Engineer: The target is human bone morphogenetic protein 8A: AVRPLRRRQPKKSNELPQANRLPGIFDDVRGSHGRQVCRRHELYVSFQDLGWLDWVIAPQGYSAYYCEGECSFPLDSCMNATNHAILQSLVHLMKPNAVPKACCAPTKLSATSVLYYDSSNNVILRKHRNMVVKACGCH

The starting antibody Fv, numbered sequentially along each chain, is: VH: EVQLVQSGAEVKKPGASVKVSCKASGYTFTSYHIHWVRQAPGQGLEWIGGINTYRGKPVYRRKFQGRVTMTADTSTSTVYMELSSLRSEDTAVYYCARAGAILVFRVWGQGTLVTVSS VL: DVQVTQSPSSLSASVGDRVTITCRSSQSLLNLFGTNLLSWYLHKPGKAPQLLIYEASKLESGVPDRFSGSGSGTDFTLTISSLQPEDFATYYCMQSLQTPPTFGQGTKVEIK

The two are predicted to dock like this:
Amino acid sequence: AVRPLRRRQPKKSNELPQANRLPGIFDDVRGSHGRQVCRRHELYVSFQDLGWLDWVIAPQGYSAYYCEGECSFPLDSCMNATNHAILQSLVHLMKPNAVPKACCAPTKLSATSVLYYDSSNNVILRKHRNMVVKACGCH
Amino acid sequence: EVQLVQSGAEVKKPGASVKVSCKASGYTFTSYHIHWVRQAPGQGLEWIGGINTYRGKPVYRRKFQGRVTMTADTSTSTVYMELSSLRSEDTAVYYCARAGAILVFRVWGQGTLVTVSS
Amino acid sequence: DVQVTQSPSSLSASVGDRVTITCRSSQSLLNLFGTNLLSWYLHKPGKAPQLLIYEASKLESGVPDRFSGSGSGTDFTLTISSLQPEDFATYYCMQSLQTPPTFGQGTKVEIK
């Protein structure tokens, strides 16, 4: 049960102190939501919702997470950017039509074990790689 | 030898009901589930539904919901499919088929022709 | 519901010909483990359907090796390497990733 990224619960719905509203030169100029930097977000994958519980025995779901957010220059340390992404972001800043921004994507993944039936009705326990996002970054 | 043996052909009038049986042998009945697939003349194969033989719980294709009932009798290793309010378009050969949790139909009954005519 | 569509609807071929039937799914049929839940069946008049291929490419026990399956994700192919007289039949693909399982519309293979 991992919910560390939910510390800033929805109860912060515009009346609490706004740490993300720092004074400075990087204020959002578009009137849309403030820029959300690349980070990990909650995602629970329910095998019931996918219709897989006829053949998946356990678990019934798991916390998979996903990466989403801006990779705009400057890329700070929270974005876990590669050197390539930093350079790509600089080129994008200079020539926005020539190259896109870097992508917010997983930088660390971990496995989850799944108990399930195969096509011959055998019960199989298998450790499956790359099922859980542990960290996100710009690459 | 794993076998599924179905009841014989039926002729019915529109509005009637038909109940087709599928008797299983040669394996542990509650370890596999039974599904029903039909083929109307000139048409392809169509899944109707299936029944979990251990729990007795059916799942039906939506277009048959309300007209079809599937039951399992573990004491006789037999599954029944009853289709009510028959119409002429229900004329088809009805097959039972065995599958585990993953629907791969390796074993089939011989088929039961149901003819619905005035 | 997941739709699967076969092509062609029918074909005529001679004994010894290589025959190819395609099946396209409205969504990927890969499950969590990278297995394609697509099966192929042969159906002759007056007989029950017969499983040929499961998991897109695995040959069912007792099925001649002239039958093979290939493809992944949304596009799948059944191949008969050298058509025999007993191979006239209607062929169906079926997806079983999601309930309800759904069959293609069928491909009728006629000899000659």

Analyst: All structures and binding outcomes here are computed predictions, not measurements.

Engineer: The first variant pairs VH H33Y with VL L32F. VH H33 has no steady contact, while VL L32, in CDR-L1, lies against target F47, W52, V114 and M131. Is predicted binding better or worse?

Analyst: Better, so this becomes the parent. VH Y33 makes no steady contact either, and VL F32 rests on target W52 and M131. VH R106 gains a hydrogen bond to target S120, while VH A101 loses its bond to target N121. The ring may suit that hydrophobic patch, but this variant cannot separate the edits.

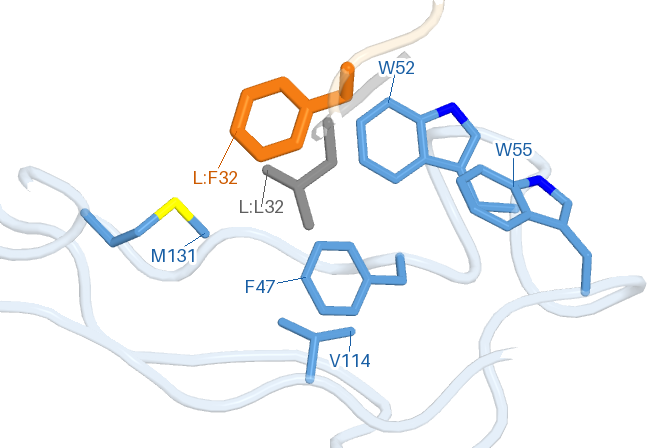
VL L32F, with the old side chain gray, the new one orange, and target F47, W52, W55, V114 and M131 blue. Dashes in these pictures mark polar contacts in a single prediction; the text follows the consensus of the predictions, so the two can differ.

Engineer: VL E55, in CDR-L2, touches and hydrogen-bonds to target S119. What happens with VL E55N?

Analyst: Predicted binding is roughly unchanged, and the parent stays. Asparagine loses the packing but keeps the hydrogen bond, suggesting the charge is dispensable.

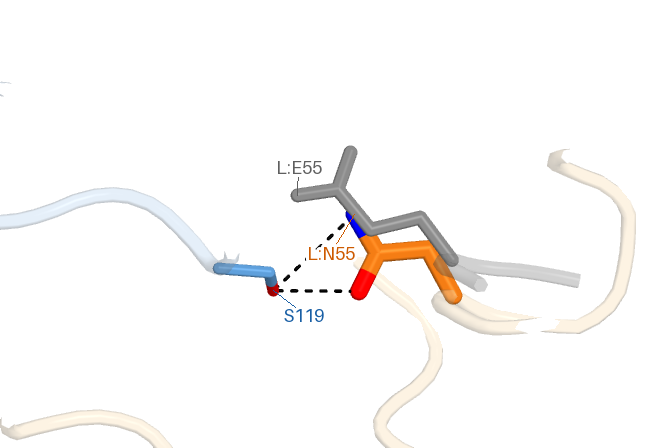
VL E55N beside target S119.

Engineer: VH S31, in CDR-H1, hydrogen-bonds through its backbone to target N121. Is VH S31D predicted to be the better binder?

Analyst: No, it is predicted slightly worse and is dropped. The backbone bond survives, so the contacts don't explain the dip.

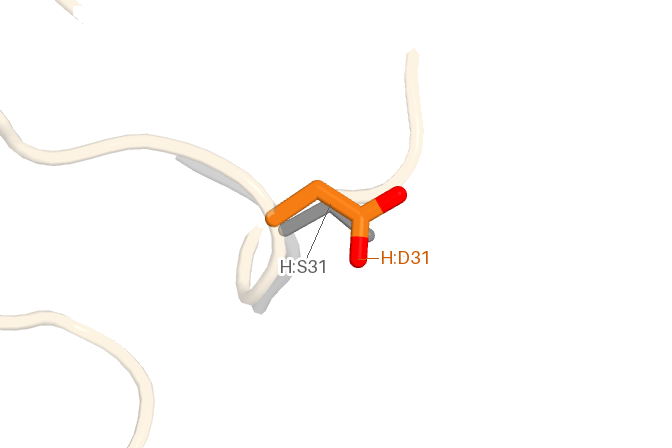
VH S31D, with no target residue near enough to draw.

Engineer: VL N31 grazes target W55, while VL Q98 and T99, in CDR-L3, have no steady contact. Does combining VL N31I, Q98N and T99Y outperform the parent?

Analyst: No, they are expected to perform alike, so the parent stays. VL I31 packs against target W52 and W55, VL N98 brushes target L50, and VL Y99 brushes target D54. Losses may offset this: VL F33 leaves target W55, and VH R106 leaves target S120.

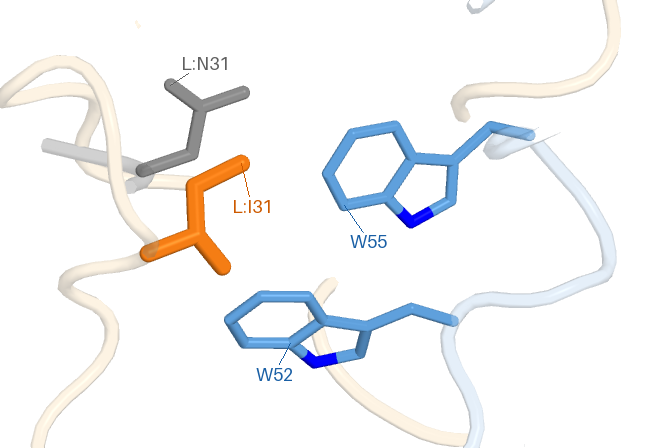
VL N31I with target W52 and W55.

Engineer: Neither VH P58, in CDR-H2, nor VL T99 steadily touches the target. Predict the consequence of VH P58T with VL T99Y.

Analyst: Computed engagement is about the same, and neither edit is kept. VH T58 finds no partner and VL Y99 only skims target D54, probably too little to matter.

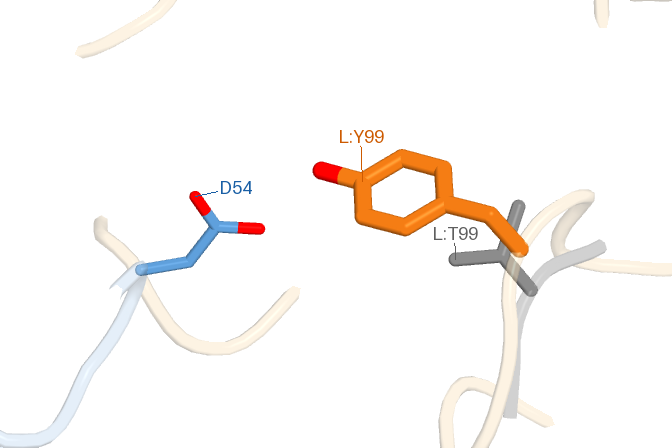
VL T99Y near target D54.

Engineer: VL F32 rests on target W52 and M131. How does binding shift, if at all, with the reversion VL F32L?

Analyst: It shifts downward in the prediction, so phenylalanine stays. No reliable pose emerges to explain why. With VH Y33 present, phenylalanine appears to fit better than leucine, which supports its part in the earlier gain.

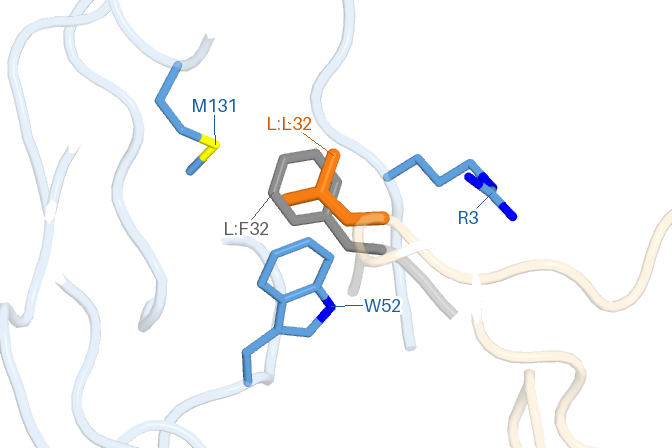
VL F32L with target R3, W52 and M131.

Engineer: Next come VL N31I, L97F and T99Y. VL N31 grazes target W55, and the CDR-L3 residues lack steady contacts. Is this better or worse than the parent?

Analyst: It is predicted better, and all three edits enter the parent. VL I31 packs against target W52 and W55, VL F97 meets target W52, and VL Y99 brushes target D54. VL F32 adds target F47 and V114, and VH A101 regains its bond to target N121, though VH R106 loses target S120. Enclosing the tryptophans in nonpolar side chains plausibly helps. The similar variant with VL Q98N points toward VL F97, without strictly isolating it.

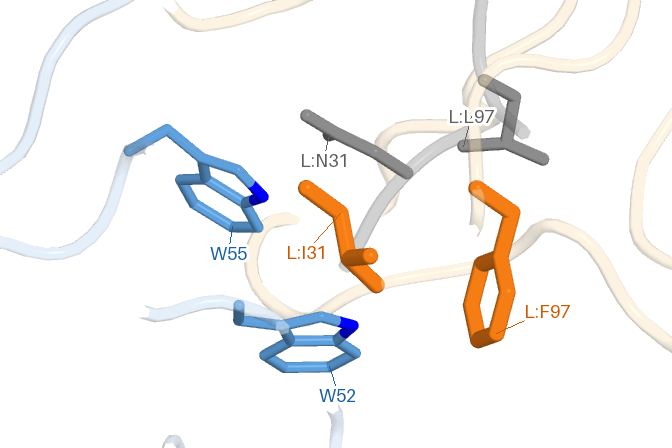
VL N31I and L97F with target W52 and W55.

Engineer: VL S96, in CDR-L3, has no steady contact. What happens if we go with VL S96G?

Analyst: Little changes in predicted binding, so serine stays. Glycine makes no contact either, and VL F32 loses target M131 at no apparent cost.

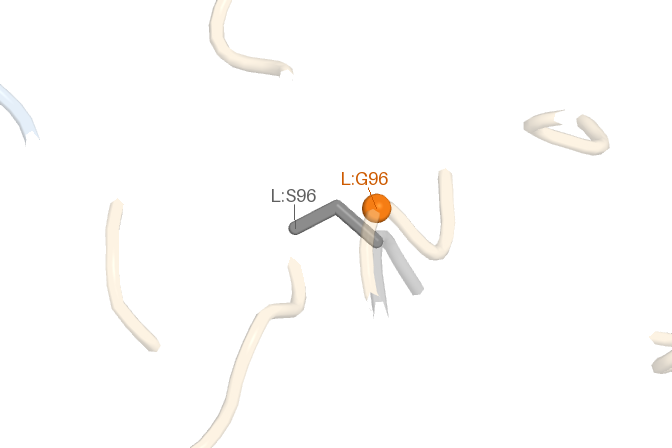
VL S96G, with no target residue close enough to show.

Engineer: VH S31 still offers its backbone to target N121. Is VH S31Q predicted to bind better?

Analyst: No, it is predicted comparable and isn't kept. Glutamine makes the same bond, as one might expect when the side chain takes no part in it.

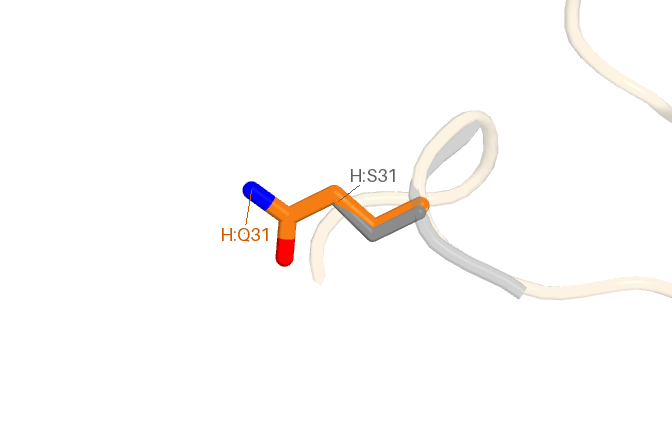
VH S31Q, with no target residue in drawing range.

Engineer: VL F32 now touches target F47, W52, V114 and M131. Does VL F32I outperform the parent?

Analyst: Yes, slightly, in the prediction, and it becomes the parent. VL I32 covers target F47, W52 and W55, while neighboring VL F33 takes over target M131. Since leucine fares worse than phenylalanine in an earlier parent, shape probably matters as well as hydrophobicity. Isoleucine branches nearer the backbone and may share the space better.

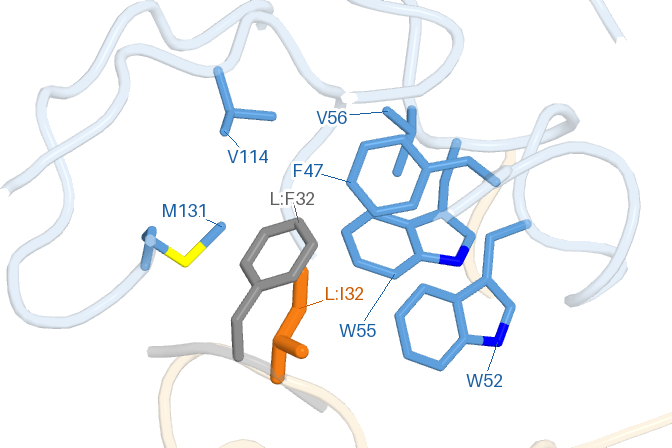
VL F32I among target F47, W52, W55, V56, V114 and M131.

Engineer: VH G100, in CDR-H3, just reaches target N121, and VL E55 hydrogen-bonds to target S119. Predict the consequence of VH G100L with VL E55H.

Analyst: Much weaker engagement is expected, so the parent stays. There is no dependable pose. Leucine may crowd the loop, or histidine may disturb the serine contact, but neither can be singled out.

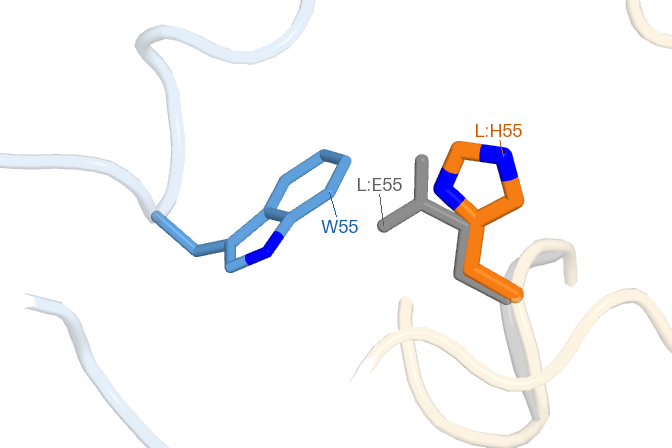
VL E55H with target W55, the old binder laid onto the new pose.

Engineer: VL F33, in CDR-L1, nestles against target W55, V114, Y116, H128 and M131. How does binding shift, if at all, with VL F33Y?

Analyst: Predicted binding shifts sharply downward, and the edit is dropped. No trustworthy pose forms. Tyrosine adds only a hydroxyl, so I infer that this largely nonpolar site lacks room or a hydrogen-bond partner for it.

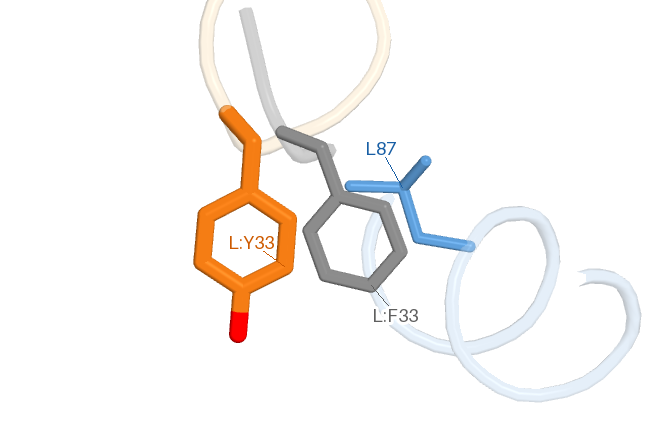
VL F33Y with target L87, the old binder overlaid on the new pose.

Engineer: VH G100 has only its light touch on target N121. Does VH G100Q leave binding better or worse?

Analyst: Worse, as modelled, so glycine stays. Glutamine hydrogen-bonds to the backbone of target S119 and lies against target S119 and N121. However, VH A101 trades target Y117 and N121 for target A1 and D54, and VL I32 loses target F47. A bulky side chain here seems to displace more useful contacts than it adds.

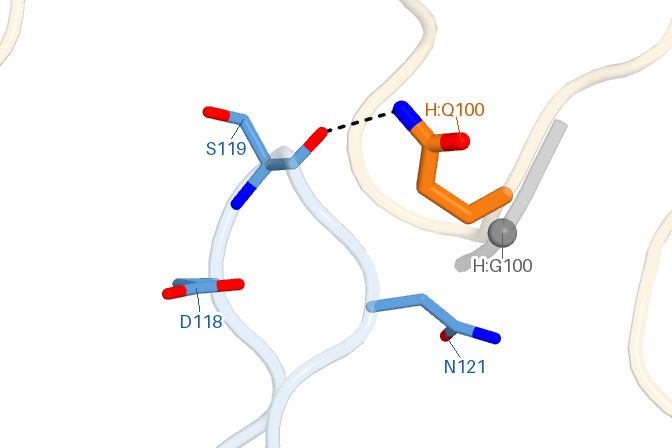
VH G100Q with target D118, S119 and N121.

Engineer: VH A101, in CDR-H3, sits against target W55 and Y117, with its backbone bonded to target N121. What happens with VH A101N?

Analyst: Predicted binding is roughly unchanged, and alanine stays. Asparagine keeps those contacts, adding packing against target D54 and another hydrogen bond to target N121, while VL I32 loses target F47. The polar gains may only repay the cost of shedding water.

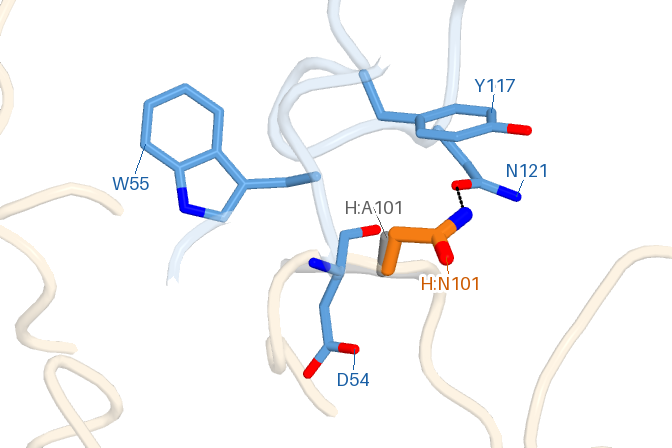
VH A101N with target D54, W55, Y117 and N121.

Engineer: VL I32 covers target F47, W52 and W55, and VL F33 spans target W55, V114, Y116, H128 and M131. Is VL I32F with F33I predicted to be the better binder?

Analyst: No, it is predicted worse, and the parent stays. VL F32 spreads onto target V114, H128 and M131, while VL I33 loses target V114 and M131. New hydrogen bonds join VH Y33 to target D54 and the VL F97 backbone to target W52. Phenylalanine at VL 32 is otherwise only slightly behind isoleucine, so losing the ring at VL 33 probably adds to the cost.

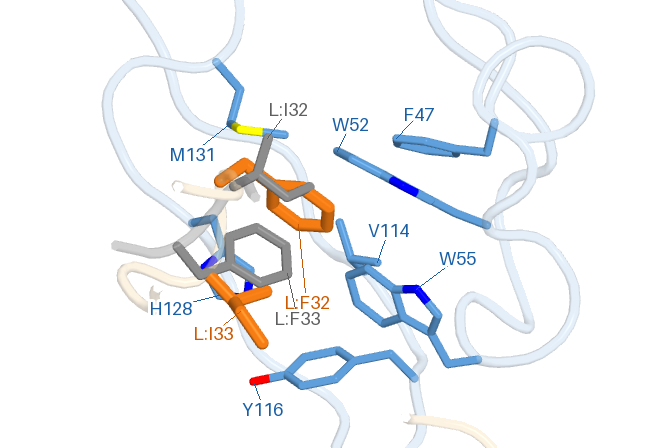
VL I32F and F33I with target F47, W52, W55, V114, Y116, H128 and M131.

Engineer: VH V104, in CDR-H3, skims target S119, and VL F33 occupies the site around target W55 and Y116. Does VH V104N with VL F33Y outperform the parent?

Analyst: No, it is predicted to underperform badly and is dropped. Its pose is unreliable. VL F33Y alone produces a large drop, so this says little about VH V104N.

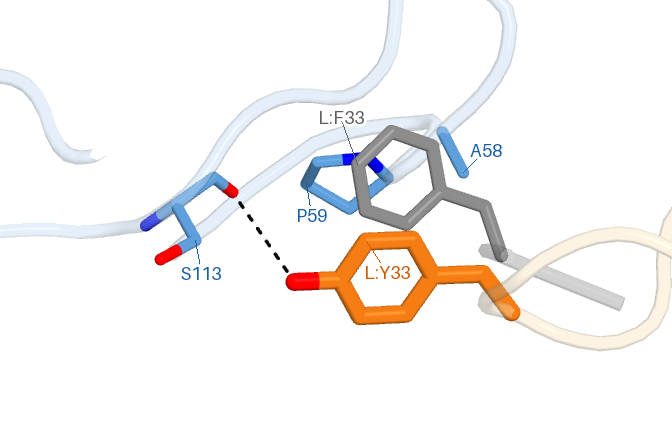
VL F33Y with target A58, P59 and S113, the old binder superposed on the new pose.

Engineer: VH I102, in CDR-H3, presses against target W55, D118 and S119. How does binding shift, if at all, with VH I102V?

Analyst: It shifts slightly downward in the prediction, so isoleucine stays. Valine reaches the same residues but, being a carbon smaller, probably fills the space less snugly.

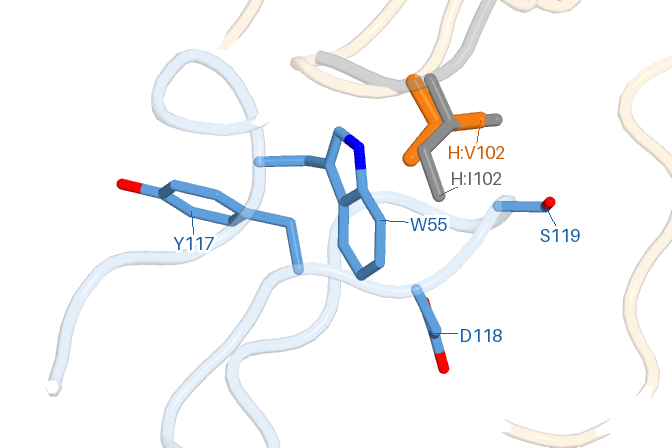
VH I102V with target W55, Y117, D118 and S119.

Engineer: Which design comes out best overall?

Analyst: The one carrying VH H33Y and VL N31I, L32I, L97F and T99Y. It is predicted to bind far better than the start, with moderate confidence in its interface: VH: EVQLVQSGAEVKKPGASVKVSCKASGYTFTSYYIHWVRQAPGQGLEWIGGINTYRGKPVYRRKFQGRVTMTADTSTSTVYMELSSLRSEDTAVYYCARAGAILVFRVWGQGTLVTVSS VL: DVQVTQSPSSLSASVGDRVTITCRSSQSLLIIFGTNLLSWYLHKPGKAPQLLIYEASKLESGVPDRFSGSGSGTDFTLTISSLQPEDFATYYCMQSFQYPPTFGQGTKVEIK

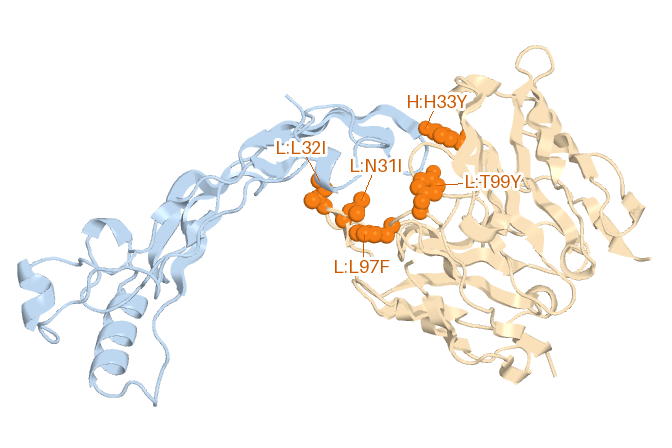
The final complex, with the target pale blue, the binder pale orange, and side chains that differ from the start as orange spheres.

Engineer: What does this target want from a binder?

Analyst: The predictions favor a hydrophobic CDR-L1 over the target's aromatic patch. Isoleucines at VL 31 and 32 together cover target F47, W52 and W55, and phenylalanine at VL 33 reaches target W55, V114, Y116, H128 and M131. Phenylalanine at VL 97 may help, although it arrives with other edits and isn't a steady contact in the final design.

Along target Y117 to N121, they favor glycine at VH 100, alanine or asparagine at VH 101, and isoleucine at VH 102. Target N121 takes backbone hydrogen bonds from VH S31 and A101, with VH Y32 alongside. Target S119 lies against VL Y54 and hydrogen-bonds with VH R106 and with VL 55, where glutamate or asparagine serves.

They disfavor tyrosine at VL 33 most clearly, and probably isoleucine there too. They also argue against bulk at VH 100, leucine at VL 32 and, mildly, valine at VH 102 or aspartate at VH 31. Added contacts bring no dependable predicted gain when they unsettle the existing packing.